Biochemist: The target is Mini-circle protein: MVRARIALIGLVRHLADVERIWFRQVMAGQDAPPHFWSTADRDAGFHGAVADPEIVAQAWRLWRAEIAFAEQVVADAPELDVIGRGSQRGQISLRWVLVHMVEEYARHNGHADLLRERIDSAVGE

The starting minibinder is: MERFSLPELSRRFYALLVKNGLGEEDAREITRIAESLSPEAFNSVYESLQEFPFKEGFLRVFRRFLKALRR

Predicted structure:
């Protein structure tokens, strides 16, 4: 259905921005403003989502680019407790960011807080 | 106080991954990684995957996270 497809595209756009913020800005310290999100409209990724083929293609392209960058950050890190190079959110470890990303993807199902607590408890160092 | 239904959860999780189009080898790997979680965490991931329309993204992020924990 068109409505379900629009919701998915909005989610892809939103998650592309979330990946970008945590991995480019926080972990890598890049000056990488979000593609859609702003302080004026934190839901801009969802609000701009329509069933236009060009917008659909852009959403997936941007998400894939951010995922590839994030995977490289993980591959290059010497350990999970490395602290991100960005400073706008304090001292944030890669471990924390990885847990947060699982929570972010699961957030729409209402399980994020419980999952985060159990993942932190299960993690060895 | 742990609640163990791991064999059934593992079978259901594996079946869900295959039902959503993952190859059996990938589904086995992801299931093995998920089995290392606490039962509550595994169940939460299973429930999230059931309702998450963006299966490619969630599975990729989940595998990234679990693979990183195993380093």
């Amino acid at each position: 259905m068109v409505r379900a497809r629009i919701a998915l595209i909005g989610l892809v756009r939103h998650l592309a921005d979330v990946e970008r913020i945590w991995f480019r800005q926080v972990m890598a310290g890049q000056d990488a403003p979000p593609h859609f999100w702003s302080t004026a409209d934190r839901d801009a990724g969802f609000h701009g989502a329509v069933a236009d083929p060009e917008i659909v293609a852009q959403a997936w392209r941007l998400w894939r680019a951010e995922i590839a960058f994030a995977e490289q950050v993980v591959a290059d890190a010497p350990e999970l407790d490395v602290i991100g190079r960005g400073s706008q959110r304090g001292q944030i470890s890669l471990r924390w960011v990885l847990v947060h990303m699982v929570e972010e993807y699961a957030r729409h199902n209402g399980h994020a807080d419980l999952l985060r607590e159990r993942i932190d408890s299960a993690v060895g160092e | 106080m742990e609640r163990f239904s791991l064999p059934e959860l593992s079978r259901r999780f594996y079946a869900l991954l295959v039902k959503n189009g993952l190859g059996e080898e990938d589904a086995r790997e992801i299931t093995r990684i998920a089995e290392s979680l606490s039962p509550e965490a595994f169940n939460s991931v299973y429930e999230s995957l059931q309702e998450f329309p963006f299966k490619e993204g969630f599975l990729r992020v989940f595998r990234r996270f679990l693979k990183a924990l195993r380093r």

Structural biologist: Nothing here is measured; all structures and outcomes are computed predictions.

Biochemist: In the binder, does valine in place of both Ala68 and Arg71 raise, lower or preserve predicted binding?

Structural biologist: The starting design has no reliable placement on the target, so neither residue has contacts to describe. The mutations lower predicted binding, though the comparison is uncertain because this variant cannot be placed reliably either. The start remains the running best.

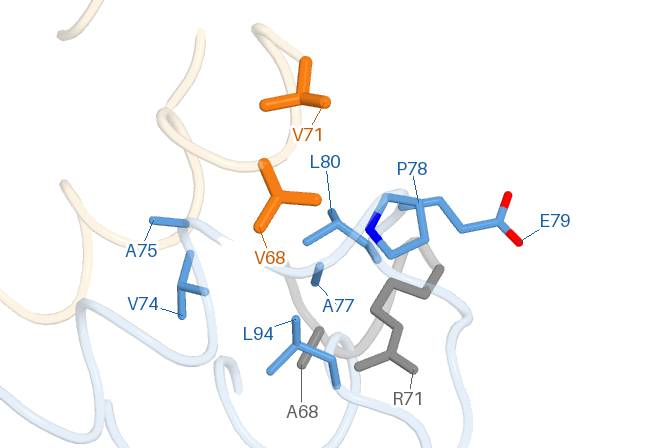
Valine in place of binder Ala68 and Arg71 near target Val74 and Leu80, with the old binder overlaid on the new pose, old side chains gray, new ones orange and target residues blue. Here and below, any dashes link polar atoms that lie close in one sampled model; some don't hold up in repeat predictions, and the text doesn't count them.

Biochemist: Do leucine in place of Ala41, in helix 3, and isoleucine in place of Phe58, in helix 4, improve predicted binding?

Structural biologist: Neither old residue has a dependable contact. Yes, predicted binding goes up greatly, and this becomes the running best. The binder now docks convincingly, with Leu41 against target Glu103 and Ile58 against target Tyr105. Leucine's longer reach and isoleucine's smaller bulk may improve the fit, but their contributions cannot be separated.

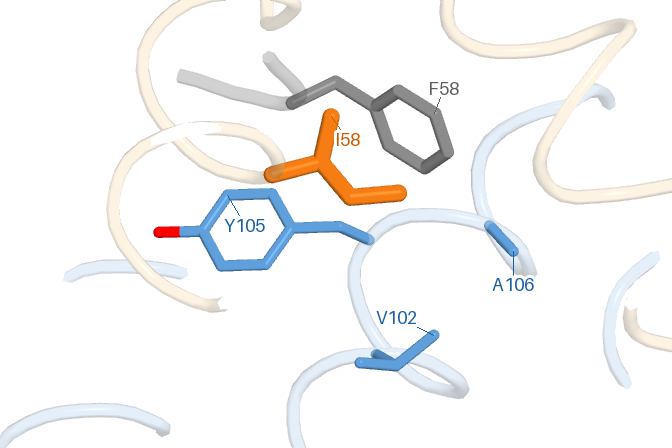
Isoleucine in place of binder Phe58, beside target Val102, Tyr105 and Ala106.

Biochemist: Say whether proline in place of Glu40 and leucine in place of Glu56 raise modelled binding.

Structural biologist: Glu40 has no consistent partner, while Glu56 lies against target Trp63 and forms a salt bridge with target Arg64. They don't; predicted binding falls steeply. Leu56 meets target Tyr105 instead, and binder Phe54 loses target Leu8 and Val12. Pro40 makes no lasting contact but could distort helix 3, so either mutation may be responsible.

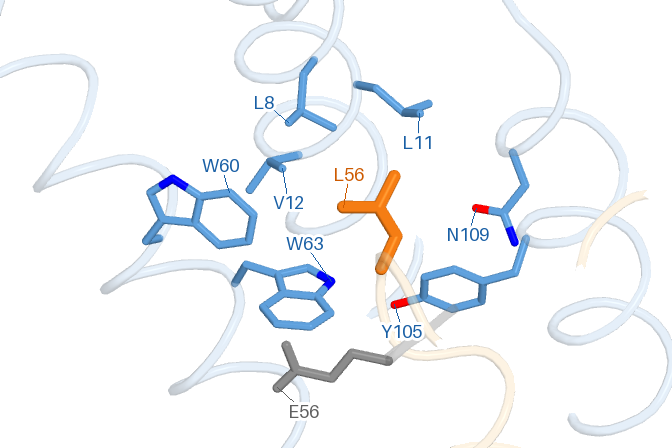
Leucine in place of binder Glu56, with target Trp63 and Tyr105 and the old binder overlaid on the new pose.

Biochemist: Which direction does computed binding move with isoleucine in place of Val45 and lysine in place of binder Arg64?

Structural biologist: Val45 grazes target Val102 and Ala106. The arginine forms a salt bridge with target Glu19 and rests against target Phe23, Ala70, Glu71, Val74 and Leu98. The prediction moves sharply downward. Ile45 presses on target Val102 and binder Val61 gains target Leu98, but Lys64 loses target Glu19 and Phe23. Lysine probably cannot reproduce the reach of arginine's broad, flat tip.

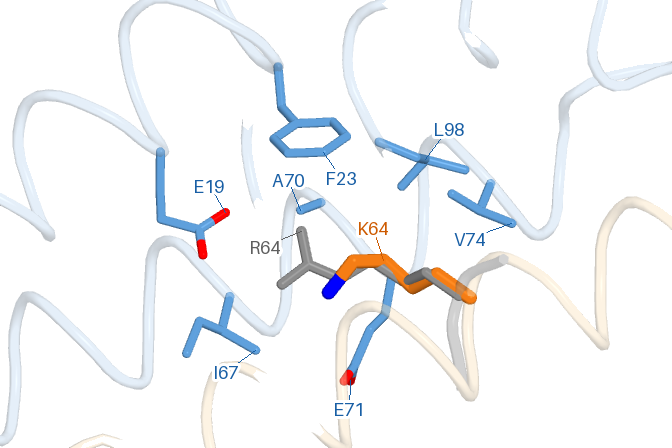
Lysine in place of binder Arg64, among target Glu19, Phe23, Glu71 and Val74.

Biochemist: What happens with threonine in place of Glu40 and asparagine in place of Pro53?

Structural biologist: Glu40 has no regular contact, and Pro53, in a loop, sits against target Leu8. Predicted binding stays about level, so neither mutation is kept. Thr40 remains unengaged and Asn53 only brushes that leucine, while binder Leu37 and Val61 gain target Val99 and Leu98, respectively. These small changes may cancel.

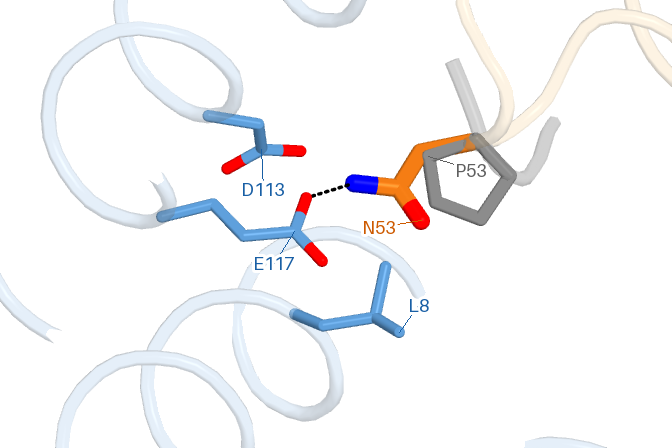
Asparagine in place of binder Pro53, near target Leu8.

Biochemist: Do leucine in place of Glu47 and tryptophan in place of Ile58 raise, lower or preserve expected binding?

Structural biologist: Glu47 has no stable partner; Ile58 contacts target Tyr105. They lower predicted binding substantially. Leu47 skims target Asn109, and Trp58 covers target Val102, Tyr105 and Ala106. However, binder Phe62, Phe65 and Lys67 lose target Val102, Leu80 and Val74, respectively. The large ring may lever the rest of helix 4 away.

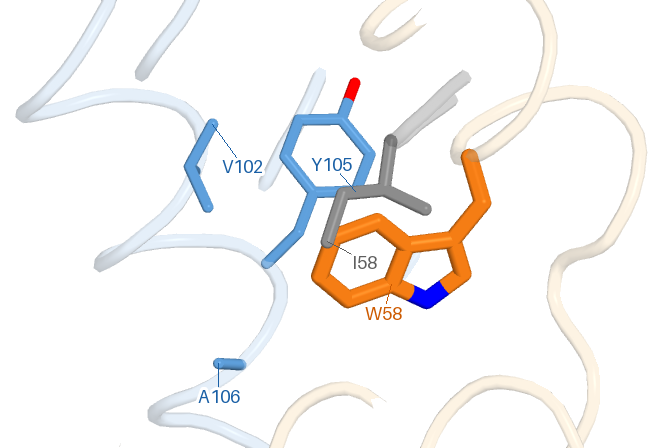
Tryptophan in place of binder Ile58, beside target Val102, Tyr105 and Ala106.

Biochemist: Is predicted binding better with leucine in place of Glu56 and glutamate in place of binder Ala68?

Structural biologist: Glu56 engages target Trp63 and Arg64, and the alanine touches target Leu80. No, it is predicted to bind far worse, with no trustworthy docking. A charge beside that nonpolar leucine is plausibly costly, although Leu56 has now appeared in two unfavorable variants.

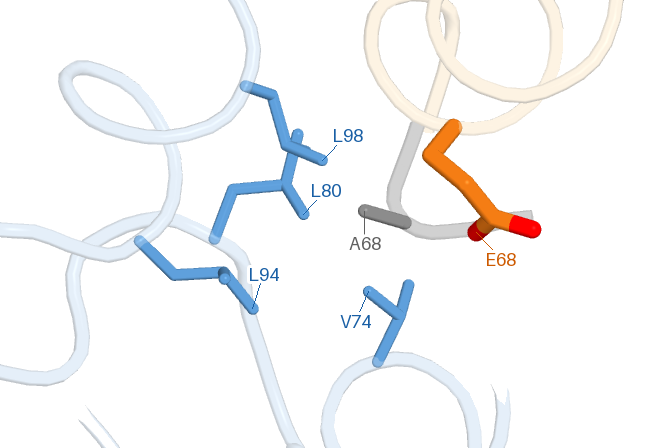
Glutamate in place of binder Ala68, near target Val74, Leu80, Leu94 and Leu98.

Biochemist: Tell me whether tryptophan in place of Phe52 and leucine in place of Phe62 raise predicted binding.

Structural biologist: Phe52, in a loop, rests on target Asn109, and Phe62, in helix 4, on target Val102. They don't; modelled binding drops a long way. Trp52 reaches target Leu8, Trp60 and Arg116, while Leu62 scarcely meets the valine. Thinner packing along the helix or a rearranged loop could explain it.

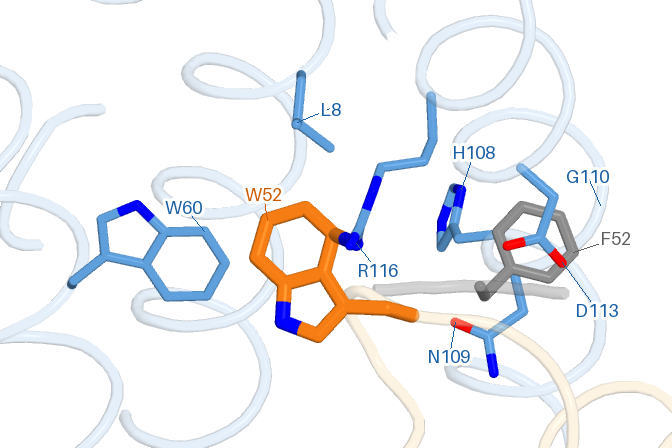
Tryptophan in place of binder Phe52, with target Leu8, Trp60, Asn109 and Arg116.

Biochemist: Which way does modelled binding go with valine in place of Leu37 and leucine in place of Phe65?

Structural biologist: Loop residue Leu37 brushes target Val99 and Val102; Phe65 lies on target Leu80, Leu98 and Val99. Steeply downward, in the prediction. Val37 meets target Glu103, and Leu65 contacts target Leu98 and Val102. Binder Val45 gains target Ala106, but contacts with target Leu11, Trp63 and Ala70 are lost elsewhere, suggesting that the binder shifts around the smaller side chains.

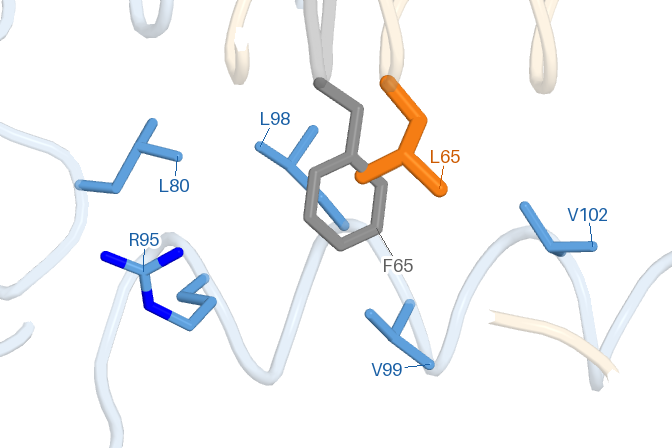
Leucine in place of binder Phe65, among target Leu80, Leu98, Val99 and Val102.

Biochemist: Suppose there is glutamine in place of Glu51 and tyrosine in place of Phe65. What happens?

Structural biologist: Glu51 just reaches target Asn109, and Phe65 covers target Leu80, Leu98 and Val99. Predicted binding increases, and both mutations join the running best. Gln51 has no persistent contact, Tyr65 keeps both leucines, and binder Val61 gains target Leu98. Retaining an aromatic ring may preserve the fit while the helix settles, but removing a negative charge could also contribute.

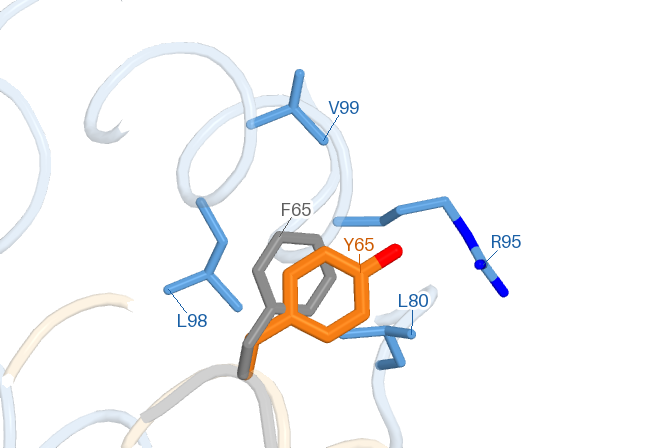
Tyrosine in place of binder Phe65, among target Leu80, Arg95, Leu98 and Val99.

Biochemist: Do glutamate in place of Leu6 and leucine in place of Ser44 raise, lower or preserve predicted binding?

Structural biologist: Leu6, in helix 1, has no regular target contact, and Ser44 grazes target Ala106. They lower computed binding greatly. Contacts at those positions are unchanged, yet binder Phe54 loses target Tyr105, binder Glu56 its salt bridge, and binder Arg64 target Phe23. Perhaps a charge at position 6 disturbs the binder's own fold.

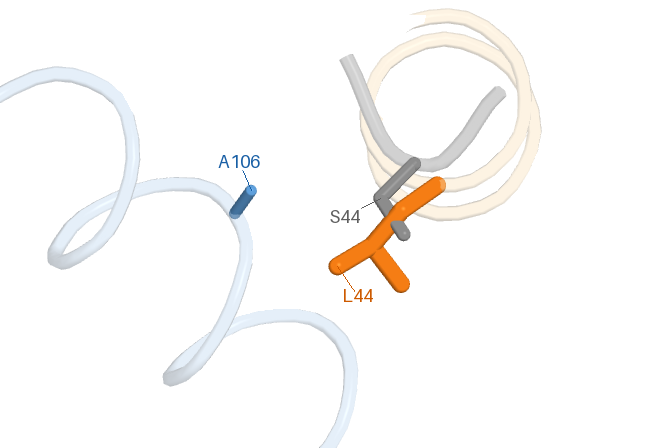
Leucine in place of binder Ser44, beside target Ala106.

Biochemist: Does modelled binding improve with valine in place of Leu22 and aspartate in place of Glu56?

Structural biologist: Leu22 is an unengaged loop residue, while Glu56 contacts target Trp63 and Arg64. No, predicted binding stays about the same, and the running best stands. Neither new residue holds a target contact, which suggests that the salt bridge at position 56 is dispensable.

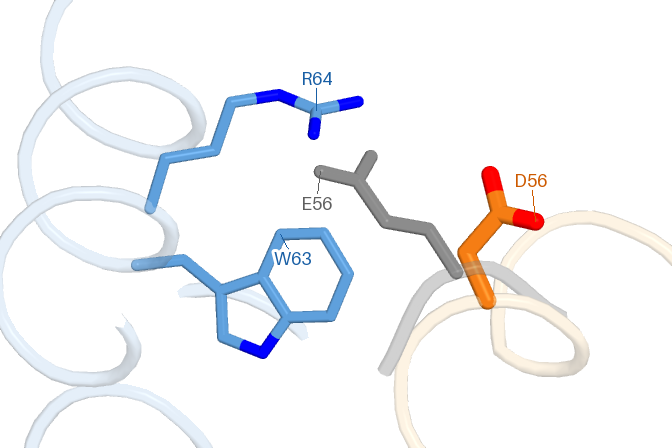
Aspartate in place of binder Glu56, near target Trp63 and Arg64.

Biochemist: Say whether leucine in place of Ser44 and histidine in place of Glu47 raise computed binding.

Structural biologist: In helix 3, Ser44 lightly touches target Ala106 and Glu47 lacks a partner. They don't; predicted binding is roughly flat, and neither is kept. His47 stays free, binder Leu44 and Ile58 settle against target Ala106, and binder Ser48 gains a backbone hydrogen bond with target Asn109, all without clear benefit. Since Leu44 is tolerated here, Glu6 is the likelier cause of the earlier drop.

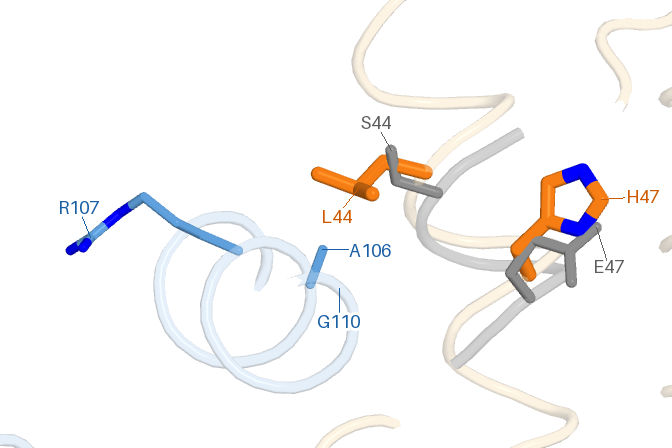
Leucine in place of binder Ser44 and histidine in place of Glu47, near target Ala106, Arg107 and Gly110.

Biochemist: Where does expected binding move with methionine in place of Phe52 and aspartate in place of Glu56?

Structural biologist: Phe52 now only skims target Arg116, and Glu56 meets target Trp63 and Arg64. Predicted binding moves far downward, and the placement becomes unreliable. Asp56 is tolerated alongside Val22, so suspicion falls on Met52 or the combination. The phenylalanine's faint target contact does not explain so large an effect.

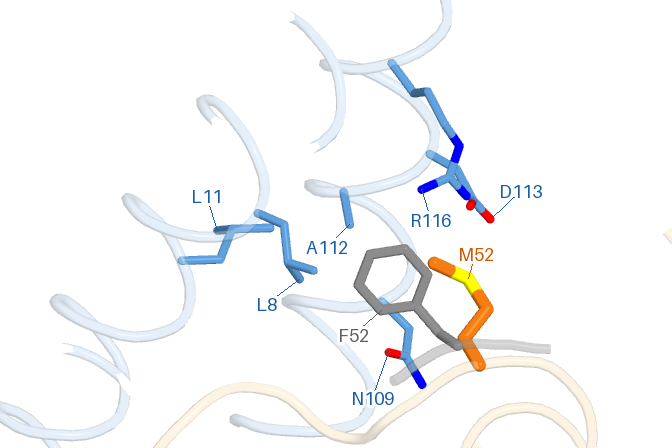
Methionine in place of binder Phe52, overlaid on the earlier pose near target Asn109 and Arg116.

Biochemist: What happens with serine in place of Leu37 and aspartate in place of Glu56?

Structural biologist: Leu37 grazes target Val99 and Val102, and Glu56 still engages target Trp63 and Arg64. Expected binding decreases sharply, leaving no dependable arrangement. Given that Asp56 can be tolerated, the small polar serine may be removing nonpolar support that its loop needs.

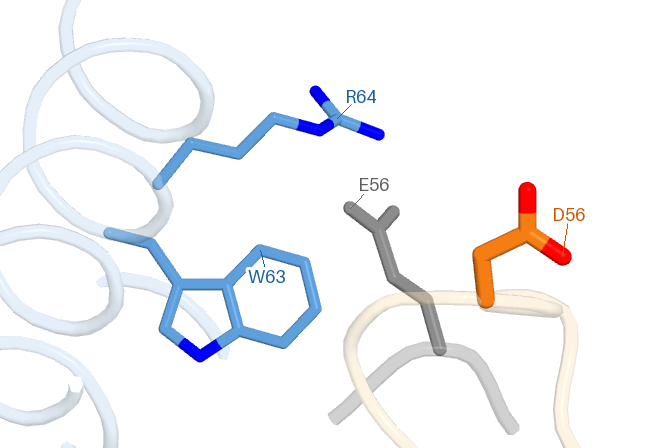
Aspartate in place of binder Glu56, overlaid on the earlier pose beside target Trp63 and Arg64.

Biochemist: Do proline in place of binder Ala68 and glutamine in place of Arg71 raise, lower or preserve modelled binding?

Structural biologist: The alanine contacts target Leu80. Arg71, the last residue, lies against target Pro78 and hydrogen-bonds to the backbone of target Val74, Ala75 and Ala77. They lower predicted binding severely. Pro68 moves to target Val74, Gln71 holds nothing steadily, binder Glu56 loses its salt bridge and binder Arg64 loses target Phe23. Proline may bend helix 4, and glutamine probably cannot serve several backbone carbonyls as arginine does.

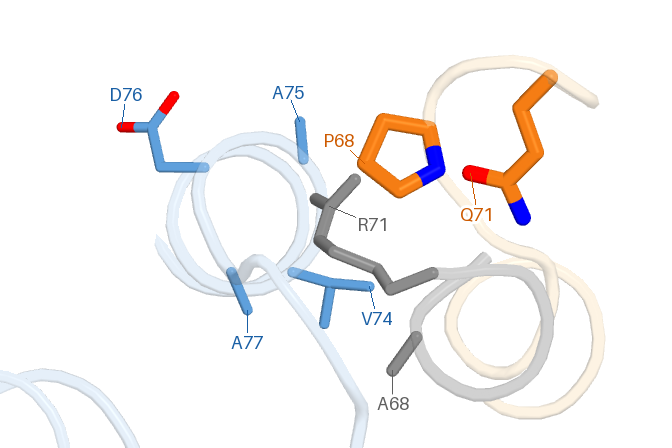
Proline in place of binder Ala68 and glutamine in place of Arg71 near target Val74 through Ala77, with the old binder overlaid on the new pose.

Biochemist: Does tryptophan in place of both Phe62 and Lys67 improve predicted binding?

Structural biologist: Phe62 sits on target Val102, and Lys67 on target Val74 and Ala75. No, modelled binding is far worse, without a credible placement to inspect. Two bulky rings on helix 4 may crowd the interface.

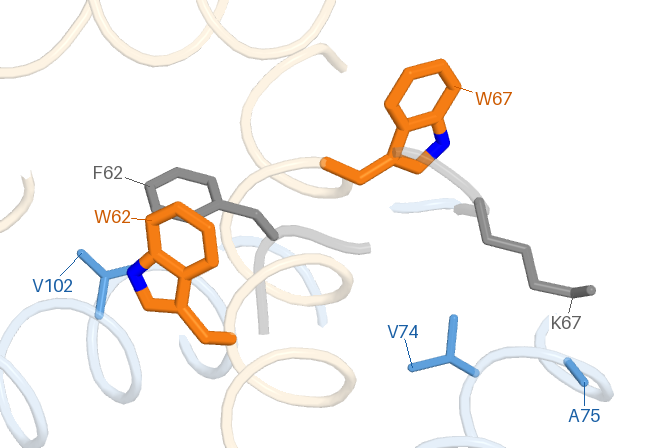
Tryptophan in place of binder Phe62 and Lys67, overlaid on the earlier pose near target Val74, Ala75 and Val102.

Biochemist: Say whether serine in place of Leu41 and phenylalanine in place of binder Arg64 raise computed binding.

Structural biologist: Leu41 contacts target Glu103; the arginine pairs with target Glu19 and touches target Phe23, Ala70, Glu71 and Val74. They don't; predicted binding falls heavily, and the docking becomes uncertain. Serine lacks leucine's reach and phenylalanine cannot form a salt bridge, so either loss could matter.

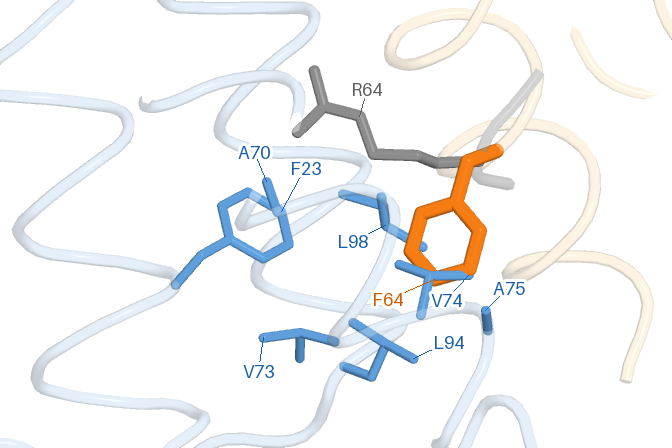
Phenylalanine in place of binder Arg64, overlaid on the earlier pose near target Phe23, Ala70 and Val74.

Biochemist: Which design is best overall?

Structural biologist: The one carrying Leu41, Gln51, Ile58 and Tyr65, which has a confidently modelled interface and far better predicted binding than the start: MERFSLPELSRRFYALLVKNGLGEEDAREITRIAESLSPELFNSVYESLQQFPFKEGILRVFRRYLKALRR

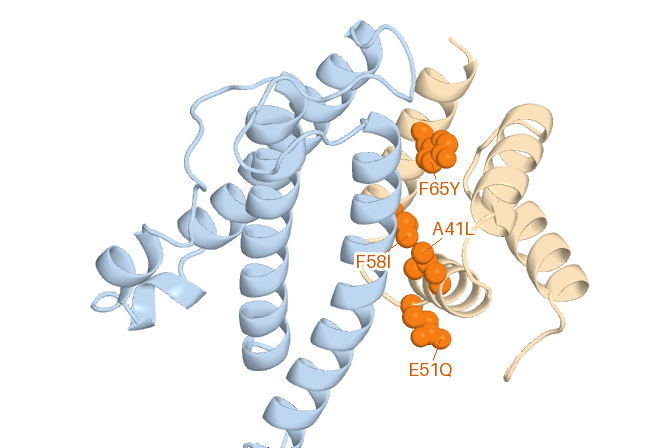
The whole final complex, with the target pale blue, the binder pale orange and side chains that differ from the start as orange spheres.

Biochemist: What does this target want from a binder?

Structural biologist: The predictions favor a closely fitted nonpolar face on helix 4. Binder Ile58, Val61 and Phe62 cover the patch around target Leu98, Val102 and Tyr105, while aromatic Tyr65, small Ala68 and Leu69 of the binder surround target Leu80. From the neighboring loop, binder Phe54 meets target Leu11, Val12, Leu15 and Tyr105. On helix 3, Leu41 reaches target Glu103 and Ser48 hydrogen-bonds to target Asn109.

They also favor binder arginines as polar anchors: Arg64 for target Glu19, Arg71 for the backbone around target Ala75, and Arg60, which no variant changes, for target Glu71. Binder Glu56's salt bridge seems optional.

Because the mutations come in pairs, the cautions are inferences. The predictions disfavor prolines in the binder's helices, tryptophan along helix 4, negative charge at binder positions 6 and 68, smaller side chains at 37, 41, 62 and 65, and replacement of binder Phe52 or Arg64. They favor keeping the whole interface seated over adding contacts at any one spot.